Shaping a nanobody against a cyanobacterial peptidylprolyl isomerase

The starting design is a 121-residue nanobody that lies against a largely helical surface of its target, a peptidylprolyl isomerase from Cyanophyceae (possibly a single domain of it).

Target: MNYPIPQSPQEIVALRQQPVDEELVAAAIAGLVQLGRAQGQSLEELTAQVLEEDPLLDRQQRRWLSQLVAQAWEIFS

Starting nanobody: QVQLQESGGGLVQAGGSLRLSCAASGRSFSDFNVGWYRQAPGKERELVATIVGEGITLYADSVRGRFTIARDNAKNTVYLQMNSLNPEDTAVYYCNAQEEGDYDDPGDQYWGQGTQVTVSS

Predicted starting complex, target first:
């Protein structure tokens, strides 16, 4: 992955100001998962949060994002 | 329906390298999210490296910078290159393939039988 995983909310916001690509989205999601786990959020809460941020996501985008959340959740346990 | 076969494990000294391979038969790996798990004696199995979708790689903190996962769809094989090995990497390593499914229907998983990696000090 070409981007460092953000370790604070401010670093996540900084990533959203870059041009969007899959690796940027993956870094942002990994950061959200890592921070959310540290704050006691559940996998279900984080998945819902990610999918609700953009109601225009199509089915394949929702599948990709939910898989990314789940894998980041498991790998940062 | 899909069978996974790991190879490449063995005994290696600390600081050494190994490359694990996971060959699939029955179906193409291109339809799967793929990953490597490991389980040390007395510990829970943990995911150490995964490819999500077409090419997003994630690594556990304990292996980041030392391990590299790669997929070769033409050979229907997934690799785990393990460098700078230390005794804490000693475990049985398992290949996993997860079908891409819907949010409410995640699809099937497949596991290999595992390959032993032993790192001596």
């Amino acid at each position: 992955m070409n981007y460092p995983i953000p370790q604070s909310p401010q670093e996540i916001v900084a990533l959203r100001q870059q041009p969007v690509d899959e690796e940027l989205v993956a870094a942002a999601i990994a950061g959200l998962v890592q921070l959310g786990r540290a704050q006691g959020q559940s996998l279900e809460e984080l998945t819902a949060q990610v999918l609700e941020e953009d109601p225009l996501l199509d089915r394949q985008q929702r599948r990709w994002l939910s898989q990314l959340v789940a894998q980041a959740w498991e790998i940062f346990s | 329906q899909v069978q996974l076969q790991e190879s490449g494990g063995g005994l290696v000294q600390a600081g050494g390298s190994l490359r694990l391979s996971c060959a699939a038969s029955g179906r193409s790996f291109s339809d799967f999210n793929v990953g490597w798990y490991r389980q040390a004696p007395g510990k829970e199995r943990e995911l150490v490296a995964t490819i999500v979708g077409e090419g997003i790689t994630l690594y556990a903190d304990s292996v980041r910078g030392r391990f590299t996962i790669a997929r070769d769809n033409a050979k229907n094989t997934v690799y785990l290159q393990m460098n700078s090995l230390n005794p804490e990497d000693t475990a049985v390593y398992y290949c996993n393939a997860q079908e891409e499914g819907d949010y409410d229907d995640p699809g099937d998983q497949y596991w290999g039988q595992g390959t032993q990696v032993t790192v001596s000090s």

Residues are numbered sequentially along each chain, not by an antibody scheme. All structures and binding effects here are computed estimates and would need confirming by experiment.

In CDR2 of the binder, T50, V52 and L58 rest along the target helix bearing Q67, L68, Q71, A72 and I75, while I56 reaches the target's E22, E23 and A26. The binder's N33, in CDR1, hydrogen-bonds to target Q67. Framework residue Y37 hydrogen-bonds to target E74, and framework L47 lies against E74 and I75. In CDR3, D102 forms salt bridges with target R59 and R63, and Y103 meets target T47 and L51. Each step makes substitutions in the current lead, initially this design.

1. Should N33Y, Y59I and Y103T be adopted, the target is predicted to be held more weakly. The variant has no reliable pose, so its contacts are unknown. Tyrosine is much bulkier than the N33 that bonds to target Q67, and threonine much smaller than the Y103 that covers target T47 and L51. Either could matter, whereas binder Y59 only grazes the target. The starting design stays.

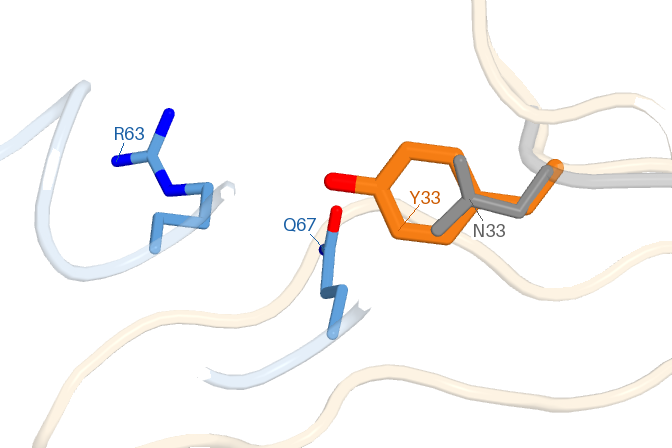
N33Y laid onto the earlier pose near R63 and Q67, with the old side chain gray, the new one orange and target residues blue. Only one of the repeated predictions is pictured each time, with dashes for its possible hydrogen bonds; the description keeps to bonds found in a majority of the models.

2. What T50S and E100K produce is weaker predicted binding, again with no dependable pose. Serine lacks a methyl group that T50 can offer target Q71, and lysine brings positive charge near target R63. Repulsion is plausible, but the two effects cannot be separated. Neither substitution is kept.

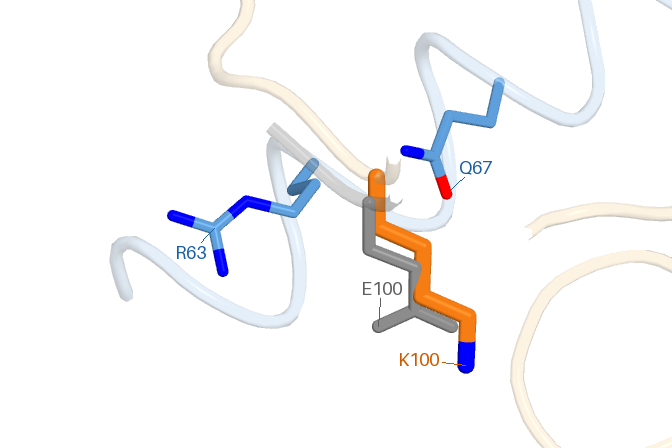
E100K beside target R63 and Q67.

3. Checked in silico, I56V with L58F looks like an upgrade. Binder V56 keeps target E22 and A26, gives up E23 and picks up L68. F58 retains the leucine's contacts with target Q71, A72 and I75 and extends to M1, A26, L68 and F76. A broad aromatic ring probably suits this mostly nonpolar patch between helices, although the valine may share the credit. The pair becomes the current lead.

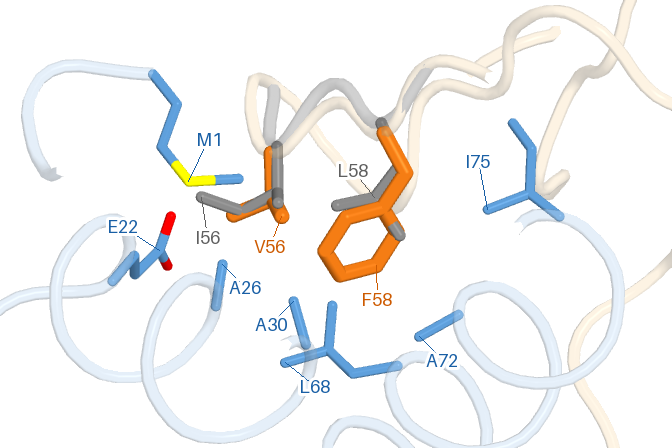
L58F and I56V among target M1, E22, A26, A30, L68, A72 and I75.

4. For G101T, predicted binding persists essentially unchanged. The CDR3 glycine only brushes target R63 and Q67, while the threonine hydrogen-bonds to Q67 through its backbone. A new bond need not bring a net gain, perhaps because its partners must give up bonds to water. Glycine stays.

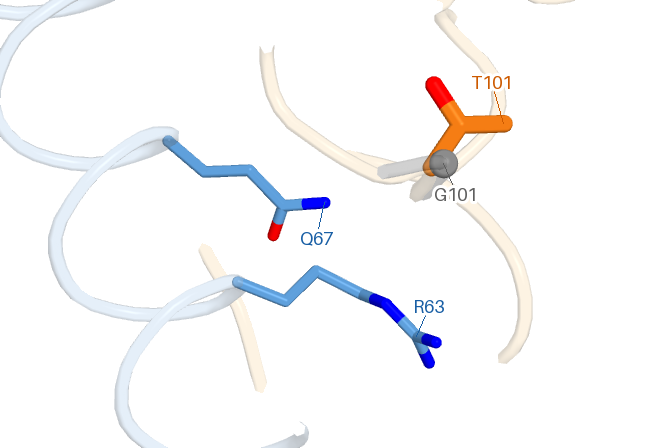
G101T near target R63 and Q67.

5. With N33I, Q98K and E100S, the target is expected to be held more tightly. I33 exchanges the asparagine's hydrogen bond for packing against target Q67 and Q71. In CDR3, K98 bonds to Q71 where glutamine had no lasting contact, and S100 bonds to Q67 where glutamate merely skimmed R63. Glutamine offers both a carbon stem to pack against and an amide to bond with, and the trio appears to use both. All three are carried forward.

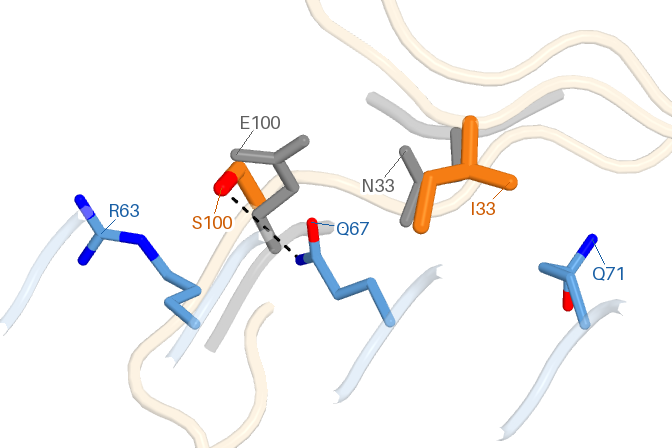
N33I and E100S with target R63, Q67 and Q71.

6. D102W produces about the same computed binding. The binder loses its salt bridge to target R63, but the tryptophan spreads over R59, R62, R63 and S66, and the backbone of binder G101 bonds to target Q67. Arginine can pair with an acid or lie against an aromatic ring, and here the options seem to balance. The lead keeps D102.

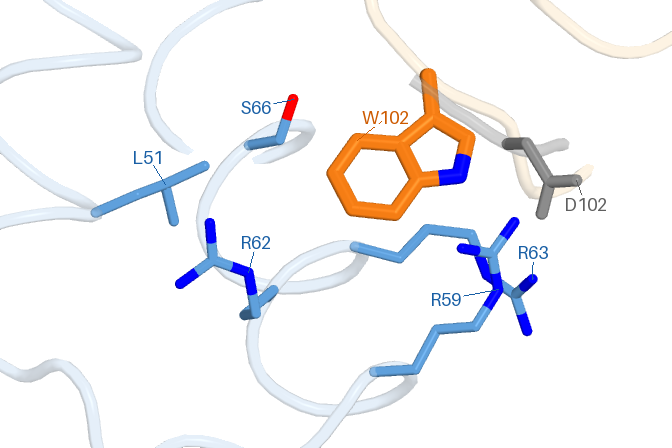
D102W, with the old binder laid onto the new pose, near target L51, R59, R62, R63 and S66.

7. Modelled together, I33H, G101Y and D102W look like a severe downgrade, and no trustworthy pose emerges. Since D102W alone is tolerated, suspicion falls on the other two or on the combination. Histidine puts a polar ring where I33 fits against target Q67 and Q71, and tyrosine adds bulk directly beside the tryptophan. The variant is dropped.

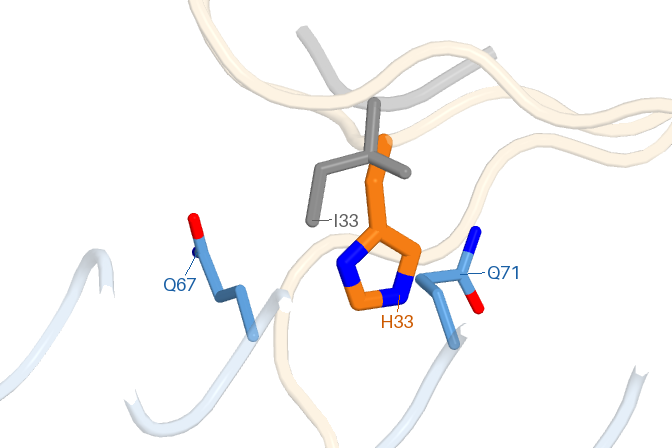
I33H next to target Q67 and Q71.

8. For V56W with F58W, predicted binding deteriorates sharply, and the model cannot place the binder with confidence. V56 and F58 both touch target A26, so two tryptophans may well compete for limited space. Success with one aromatic ring does not imply that larger rings will fit. The current lead stands.

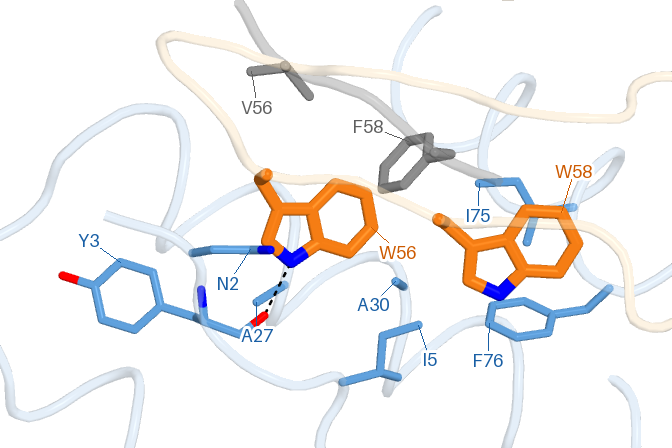
F58W and V56W with target N2, Y3, I5, A27, A30, I75 and F76.

9. Should V56L, S100D and Y103K be adopted, the predicted hold on the target becomes far weaker. With the pose uncertain, explanations are tentative. Leucine reaches farther than valine at target E22 and A26, aspartate may not reproduce the serine's bond to target Q67, and lysine replaces a ring now resting on target S66, close to several arginines. None is retained.

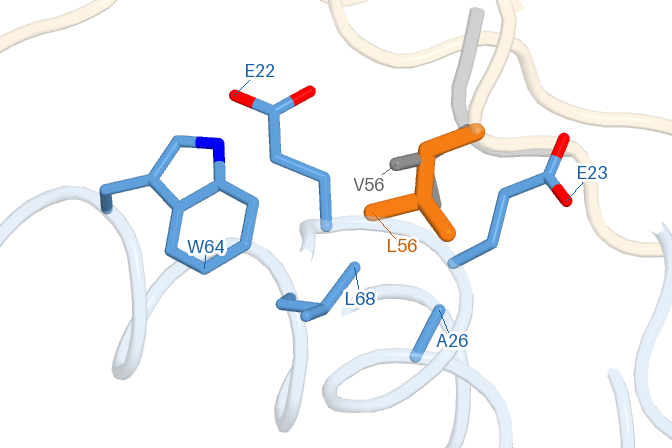
V56L laid onto the earlier pose, near target E22, E23, A26, W64 and L68.

10. What T50Y, V56H and K98A produce is much weaker modelled binding, with no settled pose. Binder T50 and K98 both hydrogen-bond to target Q71 in the current lead; one becomes far larger and the other loses its bonding group. Histidine also makes position 56 bulkier and more polar. Any of these could be responsible, and all are discarded.

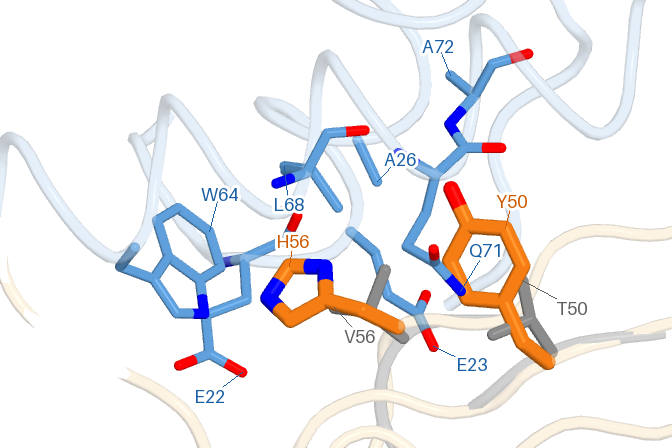
T50Y and V56H laid onto the earlier pose, with target E22, E23, A26, W64, L68, Q71 and A72.

11. In the calculation, E54G, Y103D and D105I look like an upgrade. The new residues hardly engage the target: G54 grazes E22, D103 trades the tyrosine's contact with S66 for a slight approach to R59 and R63, and position 105 has no steady contact before or after. The backbone of binder G53, however, gains a hydrogen bond to target W64. Glycine may let CDR2 settle closer, and both removing an acid near E22 and adding one near the arginines could help. The three enter the current lead together.

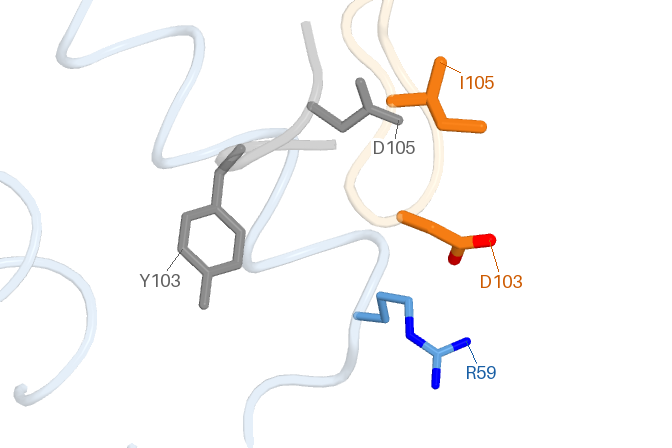
Y103D and D105I, with the old binder laid onto the new pose, and target R59.

12. For V52L with Y59N, computed binding stays about level. The longer residue at 52 keeps target L68 but shifts from Q71 to Q67, and N59 skims target I75 and F76 as lightly as tyrosine does. Binder G53 loses its bond to W64 and V56 its contact with L68, with no evident overall cost. The lead is unchanged.

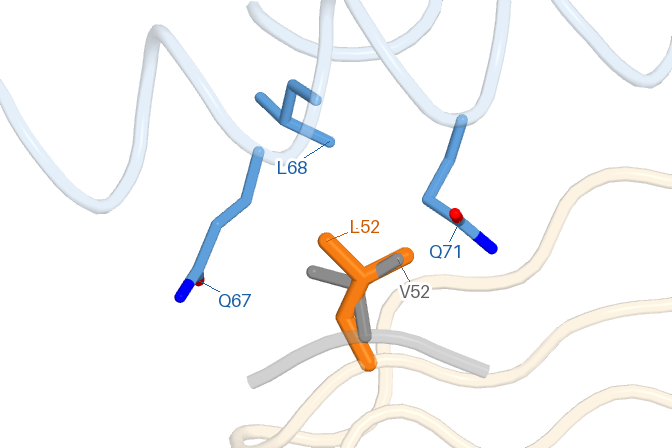
V52L against target Q67, L68 and Q71.

13. With T50E alone, the target is predicted to be held far more weakly, and no credible pose remains. This step isolates one position. The short, neutral threonine hydrogen-bonds to target Q71 in the midst of the interface, where a longer, charged glutamate probably cannot fit or stay solvated. T50 is retained.

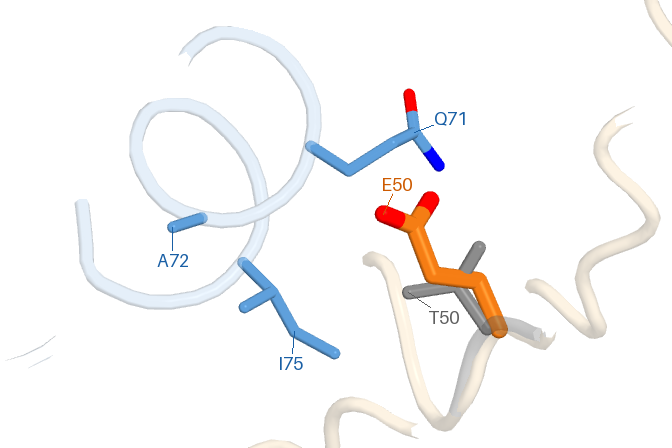
T50E laid onto the earlier pose, beside target Q71, A72 and I75.

14. I33A, F58L and D103Y produce roughly unaltered predicted binding. A33 still meets target Q67 and Q71, L58 loses target M1 and F76, and Y103 finds no steady partner. Elsewhere, binder D31 gains a salt bridge to R63 and a backbone bond to Q67, and T50 packs against Q71, while the V52 contact with Q71 and the backbone bonds of G53 and G101 disappear. Gains may be offsetting losses, so the tie does not show that each substitution is harmless. The current lead stays.

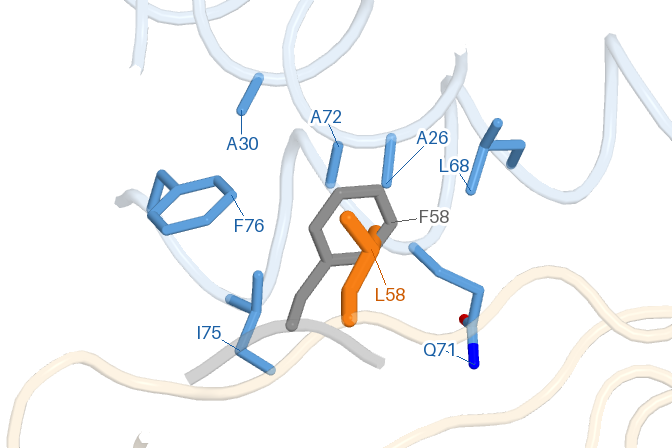
F58L among target A26, A30, L68, Q71, A72, I75 and F76.

15. Checked by computation, E99D looks like an improvement. Neither acid makes steady contact with the target, so direct contacts do not explain the result. Elsewhere, binder V56 reaches target V25, F58 reaches I29, and the K98 bond to Q71 appears again. The shorter side chain may alter how CDR3, and with it the whole binder, is seated. D99 joins the current lead.

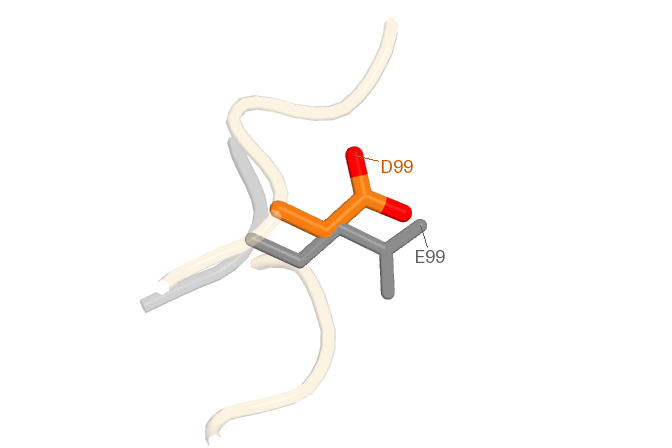
E99D, with no target residue close enough to be drawn.

16. For F58L, D99E and S100E, predicted binding deteriorates. E100 forms a salt bridge with target R63, which serine only brushes, but L58 loses target A26, I29 and F76. Binder V52 and V56 also leave L68, and V56 leaves V25. Position 99 still lacks steady contact, though its reversal undoes the previous gain. The salt bridge apparently cannot make up for these changes, and the variant is set aside.

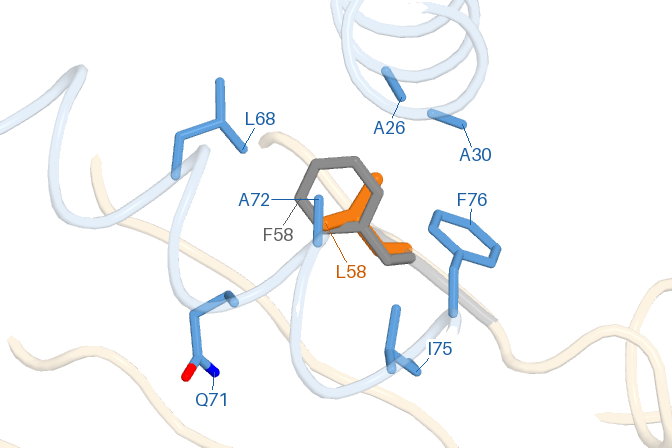
F58L with target A26, A30, L68, Q71, A72, I75 and F76.

17. Should T50S, V56M and D102K be adopted, the target is expected to be held much more weakly. S50 preserves the bond to target Q71 and packs against it, although binder V52 loses that contact. M56 keeps target V25 and L68 but swings from E22 and A26 to W64. K102 loses the aspartate's backbone bond to target R63 and brings like charges together. The shifted packing and repulsion are plausible causes, though neither is isolated. None of the three is kept.

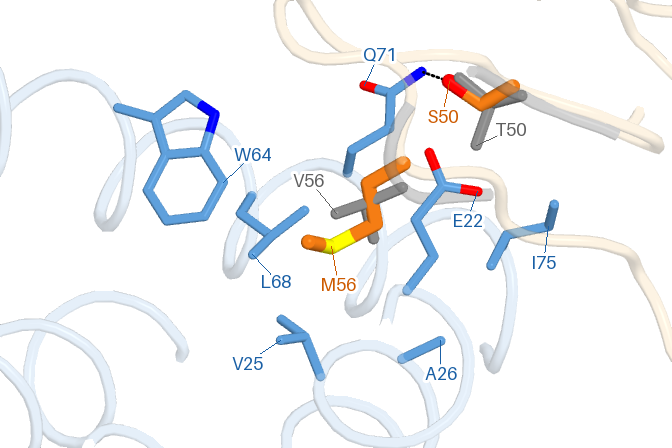
V56M and T50S with target E22, V25, A26, W64, L68, Q71 and I75.

The best design is the lead from step 15, which carries N33I, E54G, I56V, L58F, Q98K, E99D, E100S, Y103D and D105I. It has a confidently modelled interface and is predicted to bind far better than the start.

Final nanobody: QVQLQESGGGLVQAGGSLRLSCAASGRSFSDFIVGWYRQAPGKERELVATIVGGGVTFYADSVRGRFTIARDNAKNTVYLQMNSLNPEDTAVYYCNAKDSGDDDIPGDQYWGQGTQVTVSS

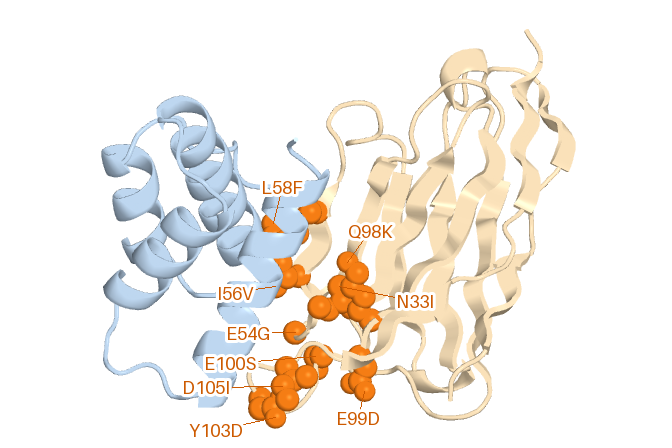
The final complex, with the target pale blue, the binder pale orange and side chains that differ from the start as orange spheres.

The predictions favor close nonpolar packing between the target's helices. Phenylalanine at binder position 58 spans target A26, I29, L68, Q71, A72, I75 and F76, supported by compact valines at 52 and 56. Around target Q67 and Q71, they favor an aliphatic residue at 33, a small neutral hydrogen-bonding residue at 50 and lysine at 98. Framework Y37 and L47 cover target E74 and I75, while backbone bonds from binder G53, G101 and D102 reach target W64 and R63. Aspartate is preferred to glutamate at 99, apparently for indirect reasons.

The clearest thing to avoid is glutamate at 50. The predictions also disfavor rings at 33, tryptophan, histidine, leucine or methionine at 56, and lysine at 100, 102 or 103 near the target's arginines, although each of these appears only alongside other substitutions.